Shaping an antibody against a Nocardiopsis monooxygenase family protein

The target is an antibiotic biosynthesis monooxygenase family protein from Nocardiopsis, possibly one domain of it: MLTLIITFTVTGDPDAFVEAQSAVIAHASGFPGFGGSQLHRSLTDPNTYVEVVEWADADAHRAAVADPDFRLRLGEMARHVTASSDRFEPIGAH

The starting binder is an antibody Fv: VH: QVQLVQSGAEVKKPGASVKVSCKASGYTFTSYDINWVRQAPGQGLEWIGWIYPGDGETKYNEKFKGRVTMTRDTSISTAYMELSRLRSDDTAVYYCATQGDLFDPTKGYWGQGTLVTVSS VL: DIQMTQSPSSLSASVGDRVTITCKASQNIALFLAWFQQKPGKAPKALIYSARKLESGVPSRFSGSGSGTDFTLTISSLQPEDFATYYCQQDLKYPYTFGQGTKLEIK

Predicted starting complex, target first:
Amino acid sequence: MLTLIITFTVTGDPDAFVEAQSAVIAHASGFPGFGGSQLHRSLTDPNTYVEVVEWADADAHRAAVADPDFRLRLGEMARHVTASSDRFEPIGAH
Amino acid sequence: QVQLVQSGAEVKKPGASVKVSCKASGYTFTSYDINWVRQAPGQGLEWIGWIYPGDGETKYNEKFKGRVTMTRDTSISTAYMELSRLRSDDTAVYYCATQGDLFDPTKGYWGQGTLVTVSS
Amino acid sequence: DIQMTQSPSSLSASVGDRVTITCKASQNIALFLAWFQQKPGKAPKALIYSARKLESGVPSRFSGSGSGTDFTLTISSLQPEDFATYYCQQDLKYPYTFGQGTKLEIK
Repeated sequence: MLTLIITFTVTGDPDAFVEAQSAVIAHASGFPGFGGSQLHRSLTDPNTYVEVVEWADADAHRAAVADPDFRLRLGEMARHVTASSDRFEPIGAH
Repeated sequence: QVQLVQSGAEVKKPGASVKVSCKASGYTFTSYDINWVRQAPGQGLEWIGWIYPGDGETKYNEKFKGRVTMTRDTSISTAYMELSRLRSDDTAVYYCATQGDLFDPTKGYWGQGTLVTVSS
Repeated sequence: DIQMTQSPSSLSASVGDRVTITCKASQNIALFLAWFQQKPGKAPKALIYSARKLESGVPSRFSGSGSGTDFTLTISSLQPEDFATYYCQQDLKYPYTFGQGTKLEIK
């Protein structure tokens, strides 16, 4: 299981970002190994969002982000934000 | 720090094959594409293809259809590019380079280049 | 294939000048545009990724702008070490094509 945690800082209209991000996830759901996504909005900064995305493994994620149609969708979303991300694996359960 | 170290220069005759190696260090080899790019003397840059070392998937520029094969050995973090049926216009410096995703600055890591000279 | 056309093919400028190099894609590539610097006998060096983002260790006098089909690399105050050939590359869709290059000569 690969977990991506992406922090977005919206540089324009937050509603336009949320709509574009929804379109990205709709496209991502068509790829093998997509495990879902949850978008979170900061309660203290209205321009900050965090997305937690699950993929079956790094290979599934790589295959998706190599696809030209998905890349175009990601690039169109990226016009609305600045972003940083990292890759995680589960290490504990409660 | 990321490093890509390529094999040494090669001199080949027309019709032969060449296999260039690219040894990666300083990052998780199986997580990022390796691109192959060439540059003929005095010319611009030409993309040959990529390999994803995680599963070995490749994409090739159709210009090289049937003549290029990219492989990797994950046990030694090494990618390979083999070009067959060499012609004089395949004389070029061949580069390997890393590629990442949209949110990762991945274009800063190139191998030193491998000169392949094809002559009679 | 997506064709990348750079302008100008070459230029000469003086130290301290503002230099602008353009790159045009034959179709929408969103932000999937990179800029590289290459000095004679050396591998290319990445300057800009995602059209606008500066690579680590690249001087702040370099900047990138544009999206879609029209892109610009700017050097705000030209330095002697900026003498090189500059390439753009799209990485939206394979084959990941390069522009033909722009040779920058310092007067």

The site is mostly helical, spanning target P68 to R79, with R62 nearby and a strand carrying A83. The light chain meets target R71 and its neighbors, while heavy L102 and F103 rest on hydrophobic side chains. Antibody residues are marked heavy or light and numbered sequentially along each chain.

Every structure and outcome here is computed, and nothing has been measured in a lab. Each mutant is compared with the working design, the best so far, and its swaps are kept only if it ranks better.

Problem: What does heavy D101→R + heavy F103→W do?

Solution: It ranks far worse, and the model cannot place it reliably. Heavy D101 had no stable contact, while F103 lay against target M77 and A83. A bulkier ring may not fit there, or the added positive charge may disagree with this arginine-rich site.

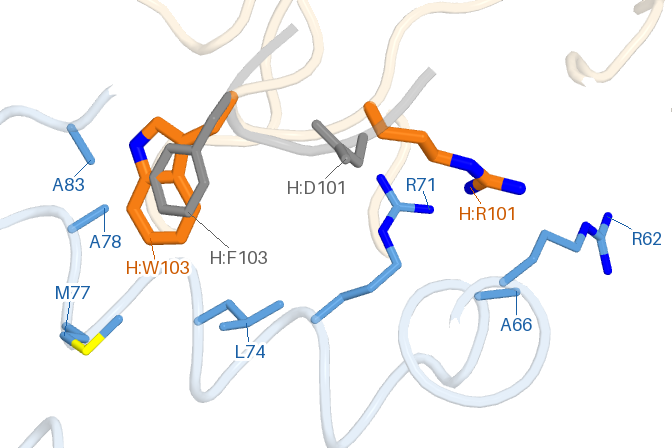
Heavy D101→R + F103→W near target R71, M77 and A83, with old side chains gray, new ones orange and target residues blue. Only one of the repeated predictions is pictured each time, with dashes for its possible hydrogen bonds; the description keeps to bonds found in a majority of the models.

Problem: How does heavy Y52→N + light F32→W + light D91→T fare?

Solution: It comes out ahead in the prediction and becomes the working design. Light W32 keeps phenylalanine's packing on target R71 and adds a hydrogen bond to its backbone, which tryptophan's ring NH allows. Light T91 retains the backbone bond to R71. Heavy N52 only grazes target R62, whose salt bridge passes from heavy D33 to D55, and heavy F103 gains target V81 and T82. The credit cannot be divided among the swaps.

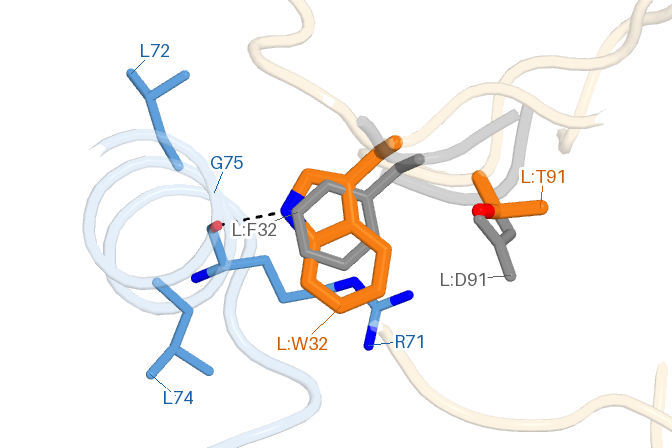
Light F32→W + D91→T beside target R71, L72, L74 and G75.

Problem: What about heavy D55→A + light W32→R?

Solution: The calculation strongly disfavors it and finds no dependable pose. Alanine cannot keep heavy D55's salt bridge to target R62. Light R32 replaces the ring against target R71 with a like charge, a plausible source of repulsion.

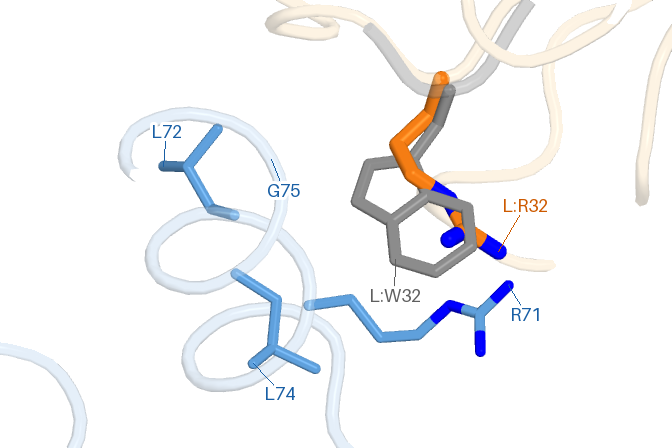
Light W32→R, laid onto the earlier design's pose, near target R71 and G75.

Problem: Where does light A30→S + light R52→S land?

Solution: It lands behind in the prediction. Light residue 30 shifts from target G75 to L72, and light 52 loses its faint contact with target R79. Heavy F103 also lets go of target A78, V81 and T82, which may matter more.

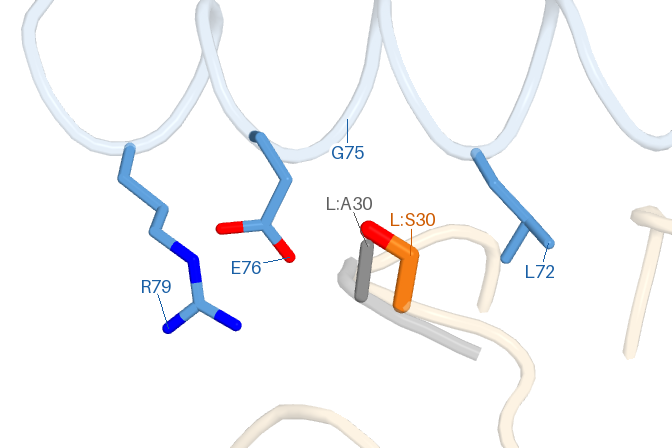
Light A30→S among target L72, G75, E76 and R79.

Problem: How does heavy S31→D + light A30→S + light L31→I compare?

Solution: It ranks about level, so nothing is kept. Heavy 31 has no lasting contact either way. Light S30 merely skims the helix, and light 31 trades target A78 and R79 for G75. Heavy F103 loses the same partners as before, so that loss alone need not lower the ranking.

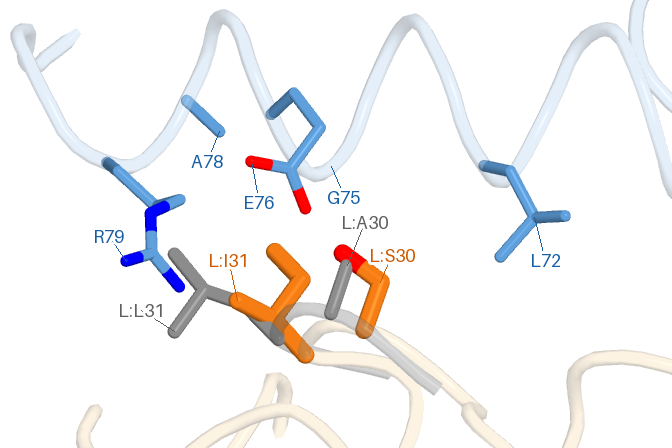
Light A30→S + L31→I beside target G75, A78 and R79.

Problem: What follows from heavy E57→Y + light W32→T + light K53→Y?

Solution: Predicted binding is much weaker, and the antibody repositions. Heavy 57 exchanges a salt bridge with target R62 for packing on R79, and light Y53 hydrogen-bonds to target D86. Light T32 leaves target R71 and just brushes A83 and S84. The new contacts apparently cannot replace the old ones.

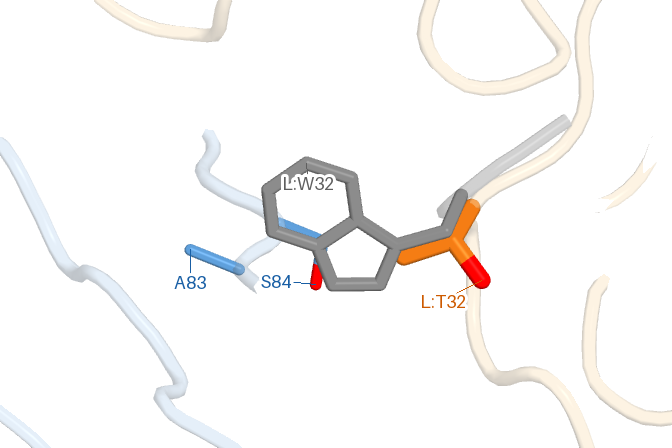
Light W32→T near target A83 and S84, with the old binder laid onto the new pose.

Problem: What happens with light A30→D + light W32→L + light L92→D?

Solution: The mutant ranks far worse, with no trustworthy pose. Light A30 packed against target G75, and light L92 against R71 and L72. Charges are probably costly in those snug spots, and leucine cannot make light W32's side-chain hydrogen bond.

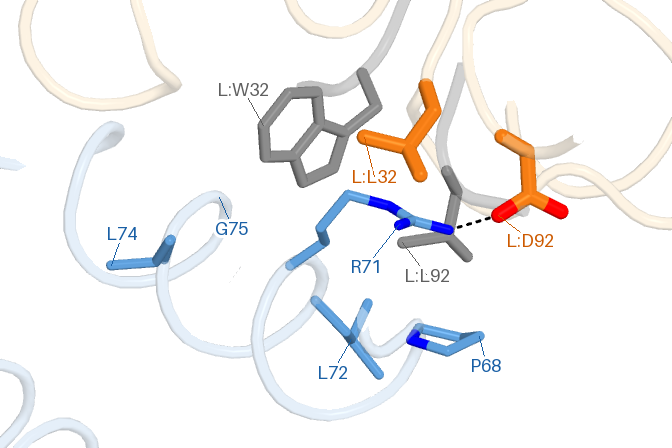
Light W32→L + L92→D near target P68, R71 and L72.

Problem: What does heavy S31→D + light K93→M bring?

Solution: The pair is predicted to strengthen binding and joins the working design. Light M93 sits on target P68 as lysine did, and an uncharged chain may suit proline's nonpolar ring better. Heavy D31 still has no settled partner, though a contribution from it cannot be excluded.

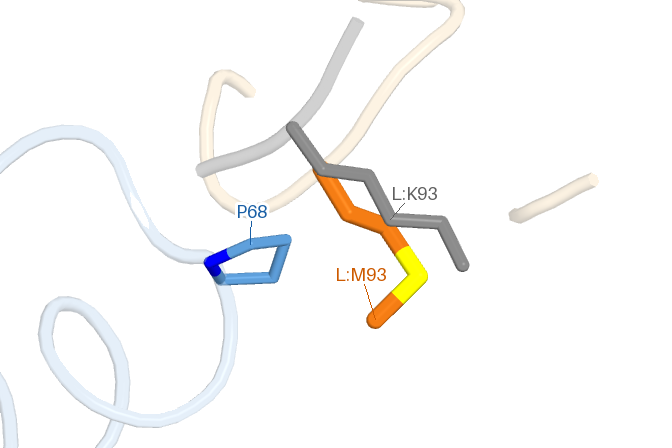
Light K93→M beside target P68.

Problem: How does light L31→F + light M93→R rank?

Solution: It falls far behind in the prediction. Light R93 keeps target P68 and gains a salt bridge to D69. Light F31 holds target R79 but loses A78, and light N28 and A30 both lose target E76. The larger ring may unsettle this loop.

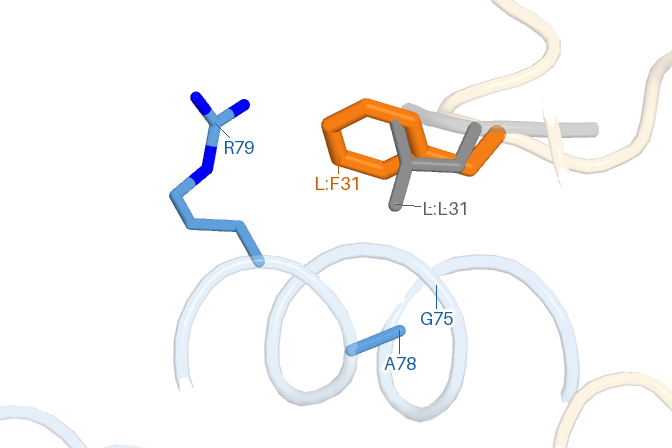
Light L31→F near target G75, A78 and R79.

Problem: What comes of light W32→F + light Y94→P?

Solution: The prediction hardly moves, and the working design stays. Light F32 still covers target R71 without the hydrogen bond, and light 94 gives up only a glancing contact with target A66. Heavy D101 gains a salt bridge to target R71 as heavy D55 loses its own to R62. The ring may matter more than its hydrogen bond.

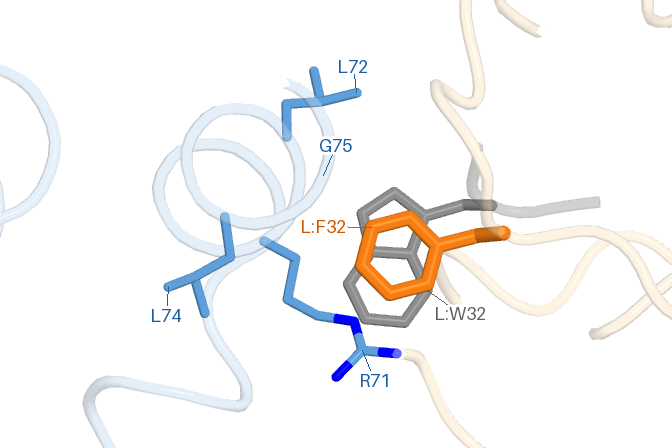
Light W32→F beside target R71 and G75.

Problem: And light W32→F + light T91→D?

Solution: This pair is predicted to bind much more weakly. Light F32 packs on target R71 and G75, and light 91 keeps its backbone bond, while heavy F103 loses target T82. Since F32 was tolerated in the previous mutant, suspicion falls on aspartate, perhaps because its charge is partly buried.

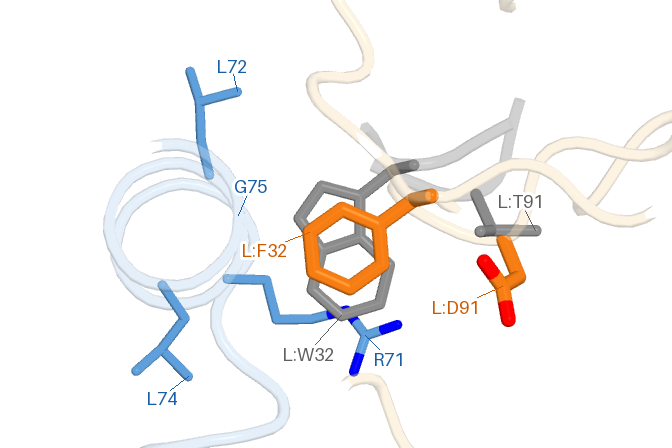
Light W32→F + T91→D near target R71, L74 and G75.

Problem: What is the effect of heavy D55→N + light Y94→I?

Solution: The calculation favors it, and both swaps carry forward. Heavy N55 gives up the salt bridge to target R62 and lightly touches D59. Removing a negative charge near that aspartate may be worth more than the bridge. Light I94 loses tyrosine's slight contact with target A66, so the contacts reveal no benefit there.

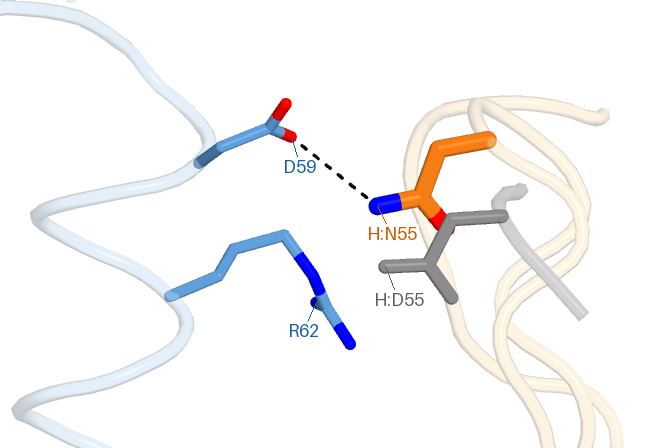
Heavy D55→N beside target D59 and R62.

Problem: How does heavy P105→D + light A30→S do?

Solution: It ranks worse. Light 30 keeps target G75 but loses E76, and heavy F103 loses target V81. Heavy 105 has no regular target contact in either form, although replacing proline could loosen the loop carrying F103.

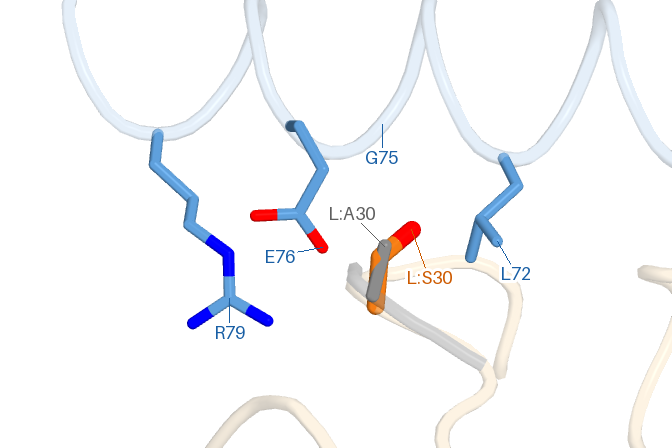
Light A30→S near target G75 and E76.

Problem: What about heavy D101→E + light A30→S?

Solution: The swaps are predicted to weaken binding. The longer heavy E101 forms a salt bridge with target R71, and light S30 hydrogen-bonds to the backbone of target G75. Yet light N28 and residue 30 both lose target E76, which may outweigh those gains.

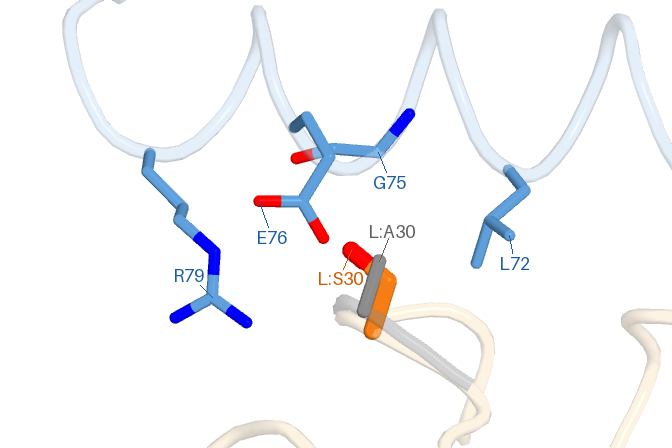
Light A30→S among target L72, G75 and E76.

Problem: Where does heavy N52→I + light I29→F + light T91→I stand?

Solution: It comes out far behind in the prediction. Heavy 52 still grazes target R62, light 29 grazes L72, and light 91 keeps its backbone bond to R71. Only heavy L102's contact with target A78 disappears, so the contacts do little to explain the drop.

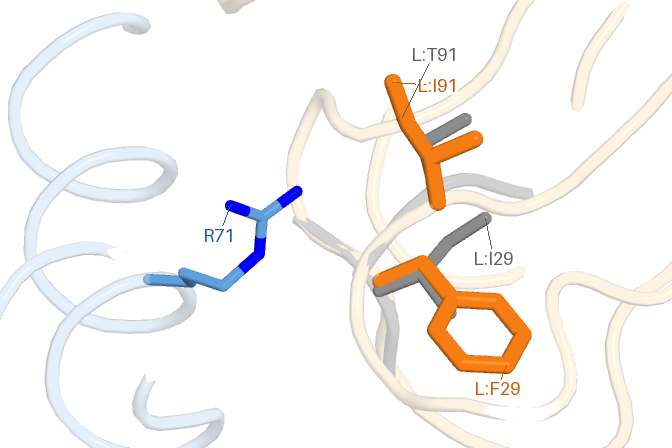
Light T91→I + I29→F with target R71.

Problem: What does light K53→H + light L92→F yield?

Solution: It is heavily disfavored by the calculation. Light H53 settles against target T82, light F92 adds P68 to leucine's contacts, and light R52 gains hydrogen bonds to the target backbone. However, heavy F103 loses target V81 and light N28 loses E76. The new rings may displace better-fitting neighbors.

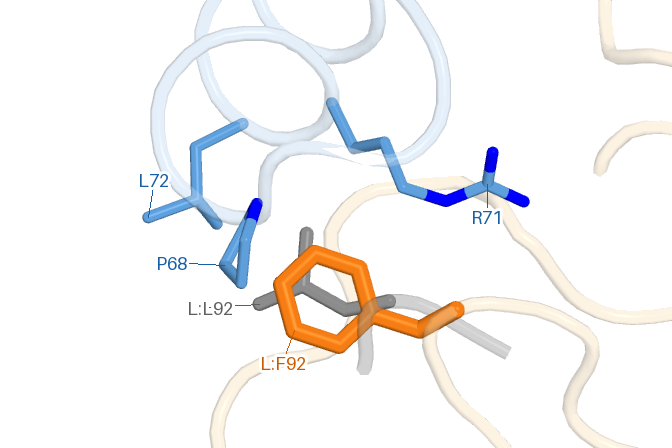
Light L92→F beside target P68, R71 and L72.

The best design carries heavy S31→D + Y52→N + D55→N and light F32→W + D91→T + K93→M + Y94→I. It ranks far better than the start, with a confidently predicted interface: VH: QVQLVQSGAEVKKPGASVKVSCKASGYTFTDYDINWVRQAPGQGLEWIGWINPGNGETKYNEKFKGRVTMTRDTSISTAYMELSRLRSDDTAVYYCATQGDLFDPTKGYWGQGTLVTVSS VL: DIQMTQSPSSLSASVGDRVTITCKASQNIALWLAWFQQKPGKAPKALIYSARKLESGVPSRFSGSGSGTDFTLTISSLQPEDFATYYCQQTLMIPYTFGQGTKLEIK

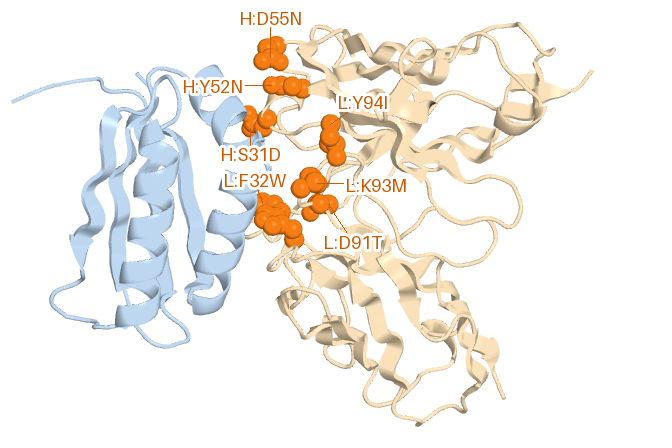
The final complex, with the target pale blue, the binder pale orange and changed side chains as orange spheres.

The predictions favor a binder built around target R71, with an aromatic ring at light 32 and backbone hydrogen bonds from light T91 and L92. Light M93 covers target P68. Small, nonpolar light A30 fits against target G75 and E76, and light L31 against A78 and R79. Hydrophobic heavy L102 and F103 cover the patch from target L74 to A83. Polar contacts complete the final model: light N28 to target E76, light S67 to R79, and a salt bridge from heavy D31 to R87 that was not evident when that swap arrived. Neutral asparagine appears to suit heavy 55.

Because swaps always came in groups, the cautions are inferences. The calculations argue against losing the ring at light 32, placing charge at light 30, 91 or 92, or enlarging light 31, light 92 or heavy 103. Serine at light 30 never appears in an improved mutant, and a new salt bridge or hydrogen bond is no assurance of tighter predicted binding.